The target is a lysozyme from Oscillospiraceae.

Target sequence: MDVLLENGDIVCGRDGTPVMIGGARELAQRAAIRLAVRRGSLPHDPSFGSELYRLPAAGGQAARDERALAYARRALAPLPQARVAAARSEWDAQNSRLAVRVTLDLGGEQAGLEVRI

Starting nanobody, numbered sequentially along the chain: QLQLVESGGGLVQPGGSLRLSCEASGFTFSTDSMGWYRQAPGKQRELVAFIYSSGSTKYADSVKGRFTISRDNAKNTVYLQMNSLRPEDTAIYYCAKVVDLYVEDVIIVIIYWGKGTPVTVSS

Co-folded model of the target and the binder:
């Protein structure tokens, strides 16, 4: 069970308590946080997070996609219920950002995650 | 529990029209953005049309002028009107709830898929 986040804010019910989520929504949110946090940035849990920020903007897309898949799988290893089925990357020259799109298999359901770095 | 139930798919001839519907249920009313994605055999799932809670819309270049996304917030339903259909529009069409998540200075888009409704455009 985890707290629901929308637009970065905790969502509260009518009584002011945080709305709790479970199942696939909780798992997708937990996976998203692990992909967004830079691996090594948490002093008490240095293995938490991902190395997606290290992906090169230049170079071959197939090699970058392979590396993105490996990094996503490593980041989500502590969440075996959230299996990484695919990863793709695309350079957005207009915004100077790399978009990494990960497909998650959540035990019969799928979710997409897009991380912009 | 979030559920996205698509309907309205089927077989249609080139130049024809279909209207897809997606009824969302199992959660408190949300002002989140909604979309339609599609996946042709052997291809990646791609965004077709997107509608913000404000009613603003965006479309893939390949469908502009032919497809129209709309929503009915009172019924928690999103629609995709597909006109002038072509064989290359053949795909499984997925309704999606799309949520932006901001973690520190990183933007993450979470996409929750429905089961999909098949659309075949052929003679």

All structures and changes in binding described here were predicted by computation, and none was confirmed by measurement.

## Variant 1: I110L

The substitution I110L, in the binder's CDR3 loop, lowered predicted affinity relative to the starting design. I110 had rested against target A32, in a helix, and target L113, in a strand. The variant could not be placed reliably on the target, so its contacts were unknown. Leucine matches isoleucine in size but branches farther from the backbone, which suggested that shape mattered here.

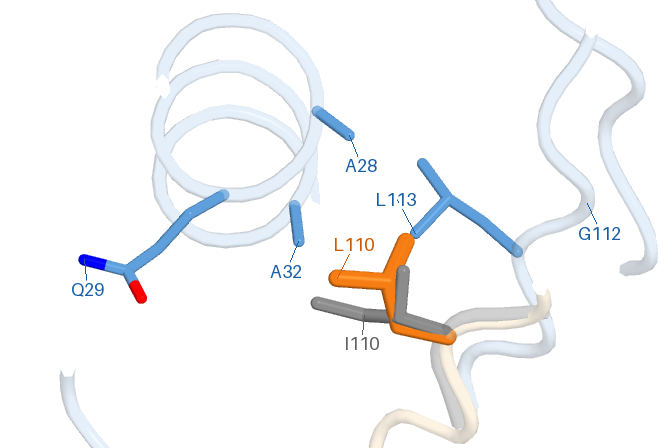
Binder substitution I110L beside target A28, A32 and L113, with the old side chain in gray, the new one in orange and target residues in blue. The close-ups each come from a single predicted structure, whose polar contacts are dashed; a bond that most other predictions lack is treated as absent in the text.

## Variant 2: V106M, I107W and I111L

Together, the CDR3 substitutions V106M, I107W and I111L gave lower predicted affinity than the starting design. Binder V106 had touched target A36, while binder I107 and I111 had formed backbone hydrogen bonds with target R116 and G112, respectively. Added bulk may have disturbed this pairing, but there was no dependable model of the complex, and no single substitution could be blamed.

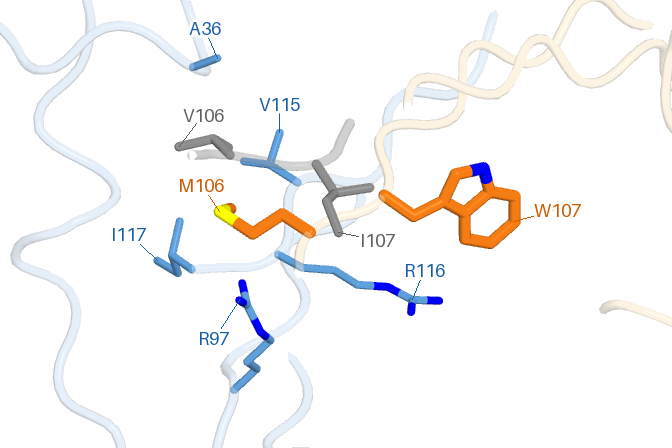
I107W and V106M laid onto the earlier design's pose, near target A36, V115, R116 and I117.

## Variant 3: I108W

With I108W in CDR3, predicted affinity fell. The isoleucine had fitted against target A32, A36 and V115, a nonpolar patch between helix and strand. Tryptophan's rigid double ring was probably too large for that space, although the variant's placement was too uncertain to show it.

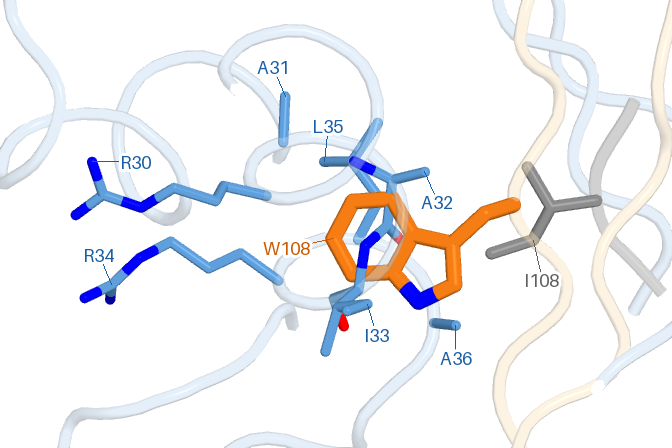
I108W superimposed on the earlier design's pose, with target residues R30 through A36.

## Variant 4: I108V

At the same position, I108V raised predicted affinity, and this variant became the best design so far. Valine kept the contacts with target A32 and V115 and gave up the one with A36. It retains isoleucine's branched, nonpolar character with one carbon fewer, so it may have relieved crowding against the helix.

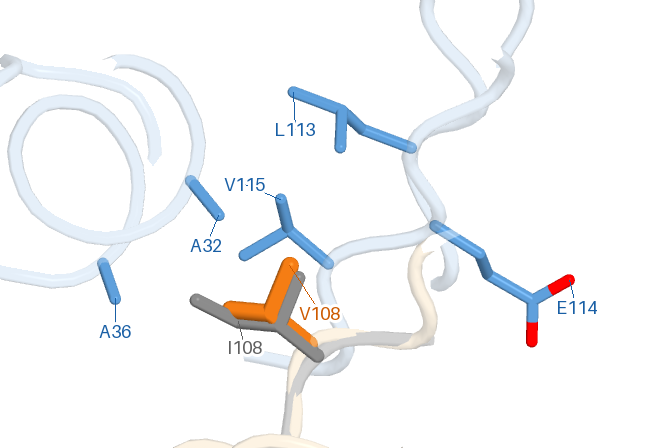
I108V with target A32, A36 and V115.

## Variant 5: Y102T

The CDR3 substitution Y102T left predicted affinity about the same and was not kept. Tyrosine had lain against target N7, whereas threonine only grazed G8 in the same target loop. Binder L101 meanwhile gained contact with target E6. Either the ring contributed little or the neighboring contact made up for its loss.

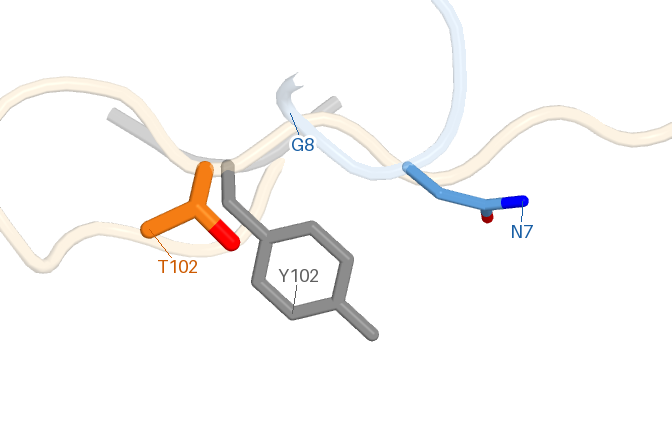
Y102T beside target N7 and G8.

## Variant 6: I107G

Introducing I107G into CDR3 gave higher predicted affinity, and the glycine was carried forward. The backbone hydrogen bond to target R116 survived removal of the side chain. Elsewhere, binder Q44 gained a hydrogen bond to target R88 and binder I110 reached target A28, while binder V108 eased away from target A32. Glycine permits backbone angles that isoleucine disfavors, which may have let the loop settle more comfortably.

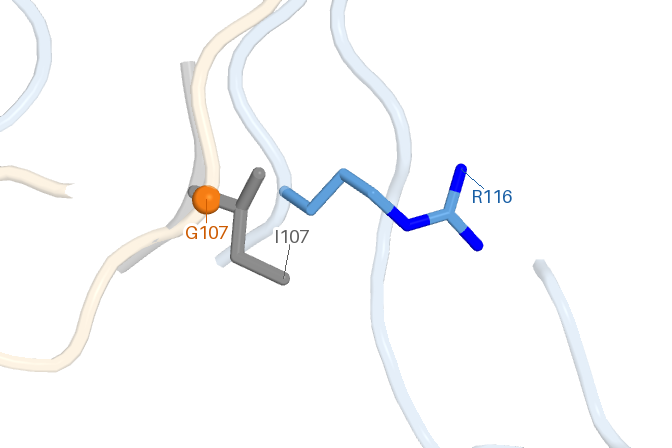
I107G next to target R116.

## Variant 7: S33N and V109T

Combining S33N in CDR1 with V109T in CDR3 increased predicted affinity, so both entered the best design so far. Binder position 33 had no consistent target contact before or after. At position 109, threonine preserved the backbone hydrogen bond to target E114 and traded valine's packing on that residue for a hydrogen bond to target R116. Threonine resembles valine in shape but offers a hydroxyl to these polar neighbors. That was a plausible source of the gain, though the two substitutions were not tested separately.

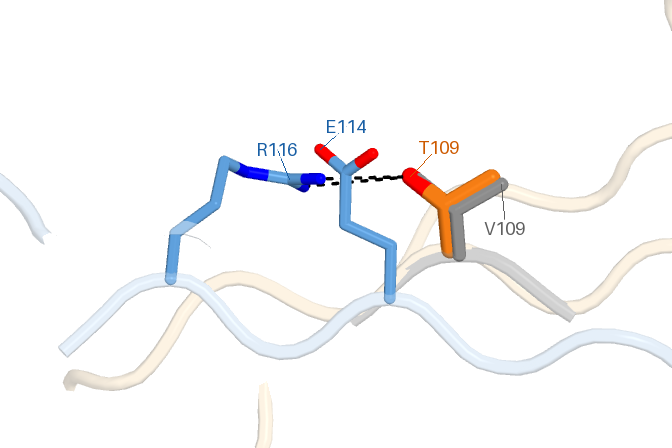
V109T with target E114 and R116.

## Variant 8: V103G and V108I

The CDR3 pair V103G and V108I had lower predicted affinity than the best design so far. Binder V103 had covered target I33 and A36, but glycine merely brushed target N7 and G8. Binder I108 pressed on target A32 and A36, which valine had touched only lightly. The binder shifted, and its L101 gained contacts with target L5, N7 and G8, while its V106 lost target A36 and its T109 lost the bond to target R116. Lost nonpolar packing, renewed crowding or both could have been responsible.

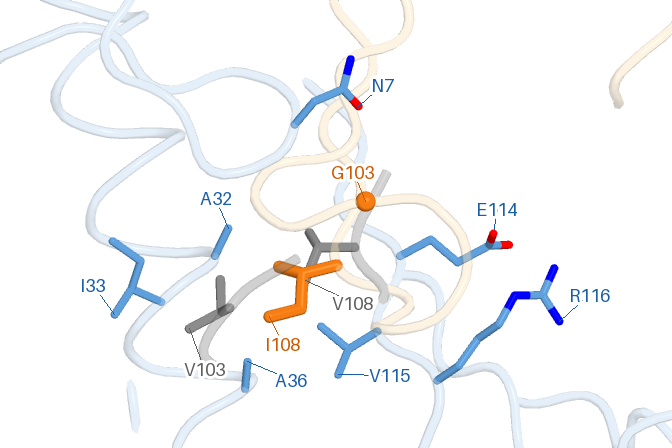
V108I and V103G among target N7, A32, I33 and A36.

## Variant 9: I111F

After I111F in CDR3, predicted affinity was essentially unchanged, and isoleucine was retained. Both residues lay against target G112 and made the same backbone hydrogen bond to it. An added backbone bond between binder Y102 and target G8 brought no evident benefit. The larger ring apparently found little more to engage.

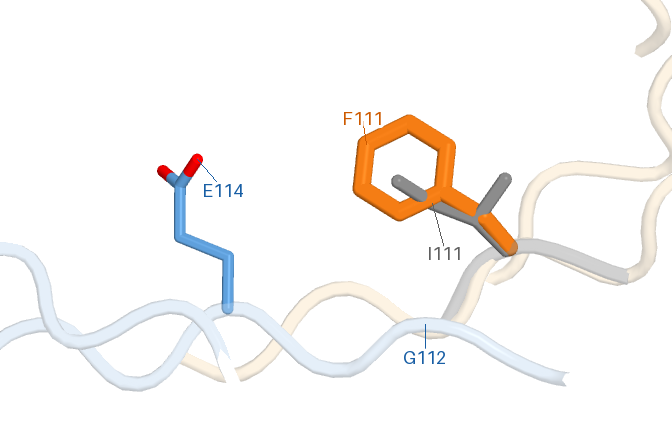
I111F beside target G112 and E114.

## Variant 10: T109Y and I110F

The adjacent CDR3 substitutions T109Y and I110F lowered predicted affinity sharply. Binder T109 had hydrogen bonded to target E114 and R116, and binder I110 had nestled among target A28, Q29, A32 and L113. No trustworthy arrangement emerged for the variant. Two aromatic rings may have overfilled this stretch, but the pair alone could not show which mattered.

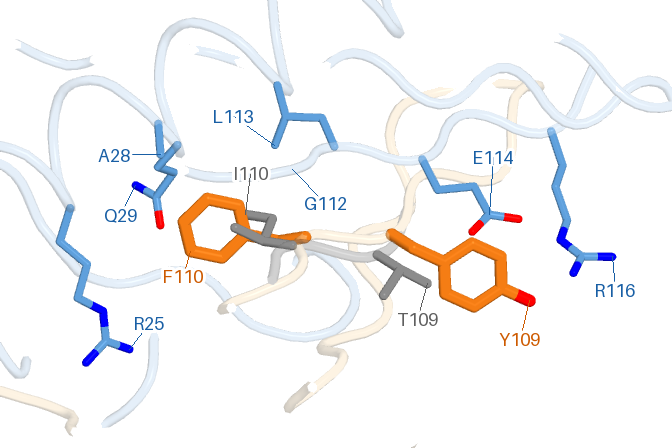
I110F and T109Y with target A28, Q29, L113, E114 and R116.

## Variant 11: I110F

Made alone, I110F gave much lower predicted affinity, so it was sufficient for a large loss without T109Y. Phenylalanine still contacted target A28, Q29, A32 and L113. Binder Y112, however, lost its contact with target A28, while binder D100 gained a salt bridge to target R116. The contacts did not fully explain so large a drop. Taken with I110L, the result suggested a site that closely matched isoleucine's shape.

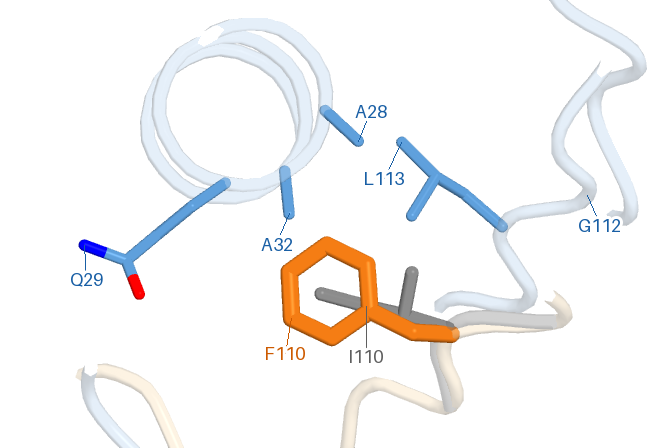
I110F among target A28, Q29, A32 and L113.

## Variant 12: F29I and Y112R

When F29I in CDR1 was paired with Y112R in CDR3, predicted affinity dropped steeply. Neither residue at binder position 29 made steady contact with the target. Binder Y112 had leaned on target R25 and A28, but the variant docked differently, with its arginine hydrogen bonding to the backbone of target G108 and forming a salt bridge with target E109. A positive charge was probably unwelcome beside target R25, although an effect of F29I on the nanobody's own structure could not be excluded.

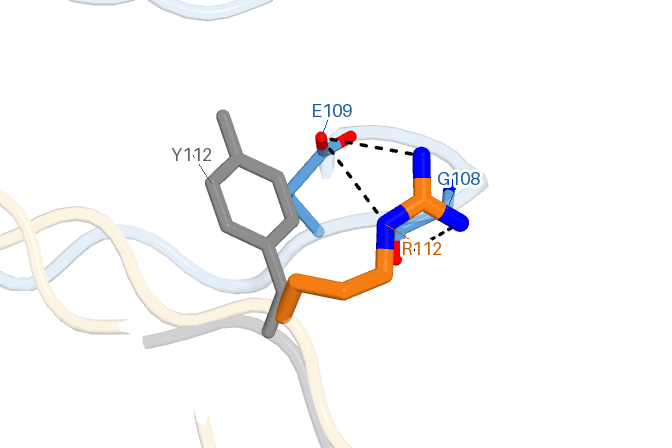
Y112R near target G108 and E109, with the old binder laid onto the new pose.

## Variant 13: D32S, V106I and I111R

The combination of D32S in CDR1 with V106I and I111R in CDR3 had higher predicted affinity and became the best design so far. D32S removed a negative charge near target E6, leaving no lasting contact there. Binder I106 maintained the packing on target A36. Binder R111 kept the backbone bond to target G112 and added a salt bridge to target E114, despite lying near the positive target R101. In the framework, a hydrogen bond from binder R45 to target Q110 gave way to a backbone bond from binder W113. Better charge matching was a reasonable explanation, but no substitution's share was isolated.

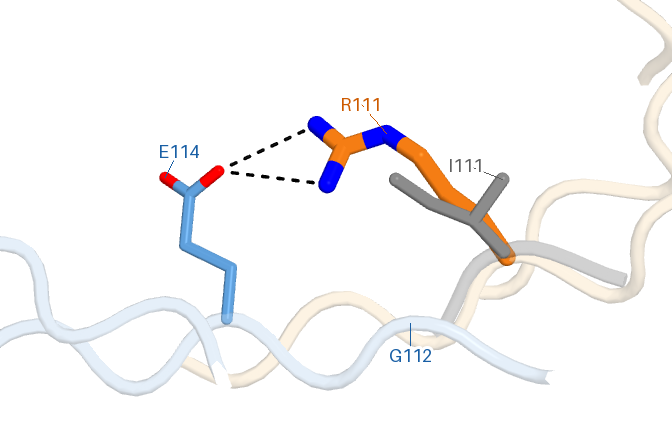
I111R with target G112 and E114.

## Variant 14: T109K

The single CDR3 substitution T109K made predicted affinity far lower. Lysine retained the backbone hydrogen bond to target E114 but lost threonine's bond to target R116. It also formed no salt bridge with that glutamate. A short, neutral side chain seemed to suit this spot better than a long, positive one, perhaps because target R116 is itself positive.

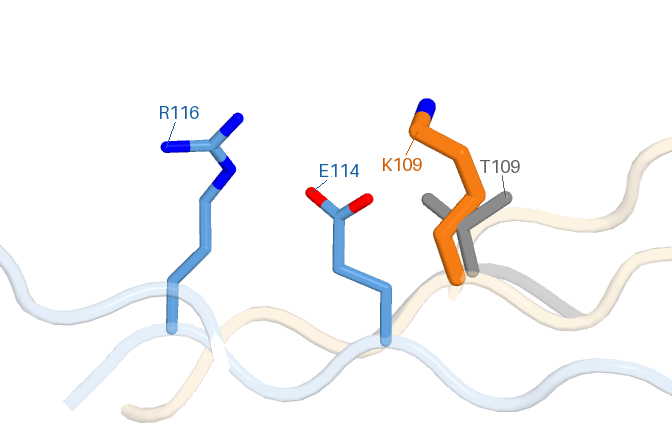
T109K beside target E114 and R116.

## Variant 15: V108W

V108W in CDR3 caused a large fall in predicted affinity. Valine had made only glancing contacts with target A32, A36, E114, V115 and R116, and the tryptophan variant yielded no reliable bound structure. As with I108W, the likely cause was excess bulk. Light contact evidently did not imply room for a large ring.

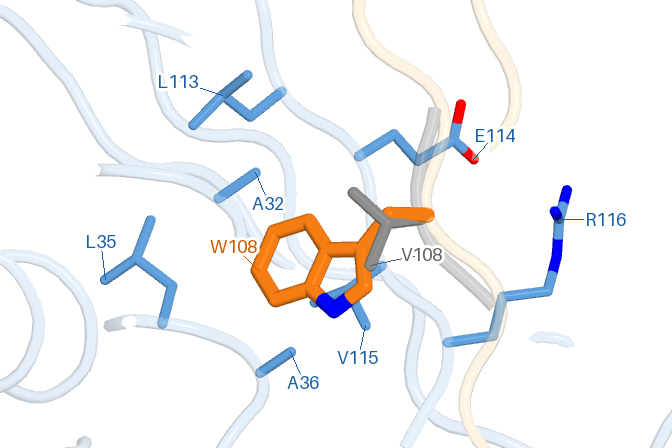
V108W among target A32, L35, A36 and V115.

## Variant 16: I106H and Y112V

With I106H and Y112V, both in CDR3, predicted affinity was much lower. Histidine left target A36, instead touching target I117 and hydrogen bonding to the backbone of target R116. Valine lost tyrosine's hold on target R25 and A28 and only skimmed target Q110 and A111. Binder K97 came to rest on target R25, binder V103 lost target I33, and binder R111 moved away from target R101. Both substituted positions thus gave up packing on the helix, and either could have driven the decline.

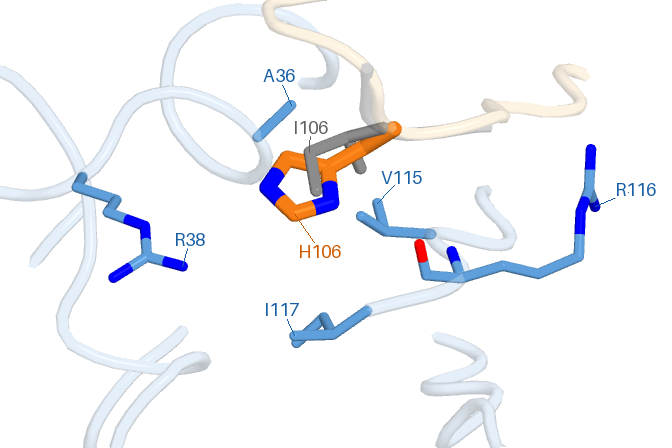
I106H with target A36, R116 and I117.

## Variant 17: S32N, D100Q and V108I

S32N in CDR1, together with D100Q and V108I in CDR3, greatly reduced predicted affinity. Binder N32 gained a hydrogen bond to target E6, binder Q100 kept the backbone bond to target N7, and binder I108 sat firmly against target A32, A36 and V115. However, binder V103 lost target I33 and binder T109 lost its bond to target R116. That bond had also vanished in variant 8, which shared V108I. Isoleucine may therefore have displaced its neighbors, though the other substitutions could have contributed.

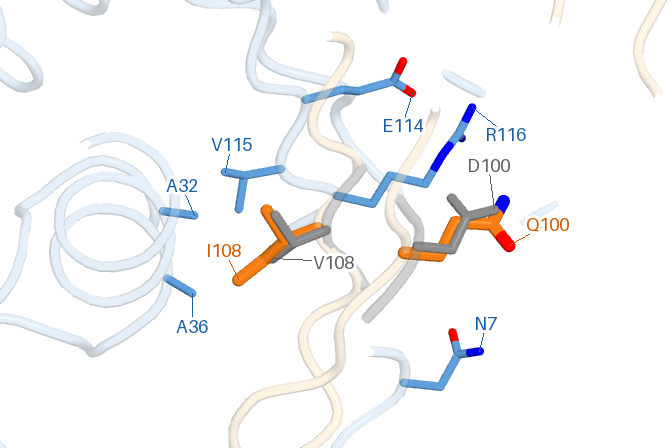
V108I and D100Q with target N7, A32, A36 and V115.

## The resulting design

Variant 13 was the best overall, with far higher predicted affinity than the starting design and a confidently modelled interface. It carried D32S, S33N, V106I, I107G, I108V, V109T and I111R.

Final sequence: QLQLVESGGGLVQPGGSLRLSCEASGFTFSTSNMGWYRQAPGKQRELVAFIYSSGSTKYADSVKGRFTISRDNAKNTVYLQMNSLRPEDTAIYYCAKVVDLYVEDIGVTIRYWGKGTPVTVSS

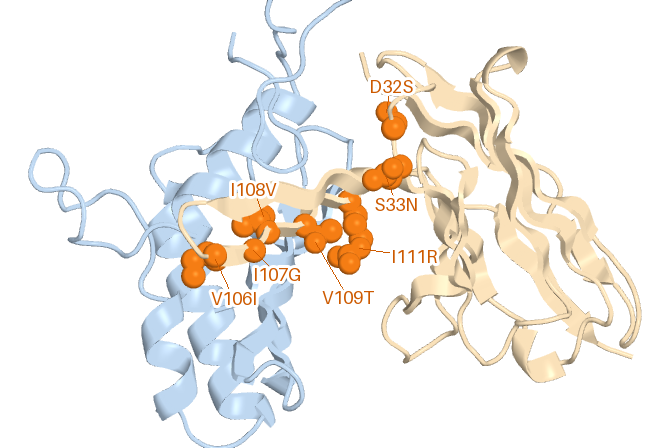
The whole final complex, with the target in pale blue, the binder in pale orange and side chains that differ from the start as orange spheres.

## What the predictions favored

CDR3 carried most of the modelled interface. Binder G107, T109 and R111, continued by framework W113, paired backbone to backbone with target strand residues R116, E114, G112 and Q110, while binder D100 held the backbone of target N7. Binder V103, I106, I110 and Y112 covered the helical surface from target R25 to A36.

On the helix side, the predictions favored closely fitting nonpolar binder residues: isoleucine at 110, valine at 108 and, on evidence from combined substitutions, valine at 103, valine or isoleucine at 106 and tyrosine at 112. Along the strand they favored glycine at 107 and a small hydrogen bonding residue, threonine, at 109. Arginine at 111 and a neutral residue at 32 were favored as part of a group, consistent with the nearby target E114 and E6.

The predictions argued against extra bulk at binder position 108, leucine or phenylalanine at 110, and lysine at 109. They also disfavored variants that surrendered the helix packing of V103 or Y112, even when new polar contacts formed elsewhere.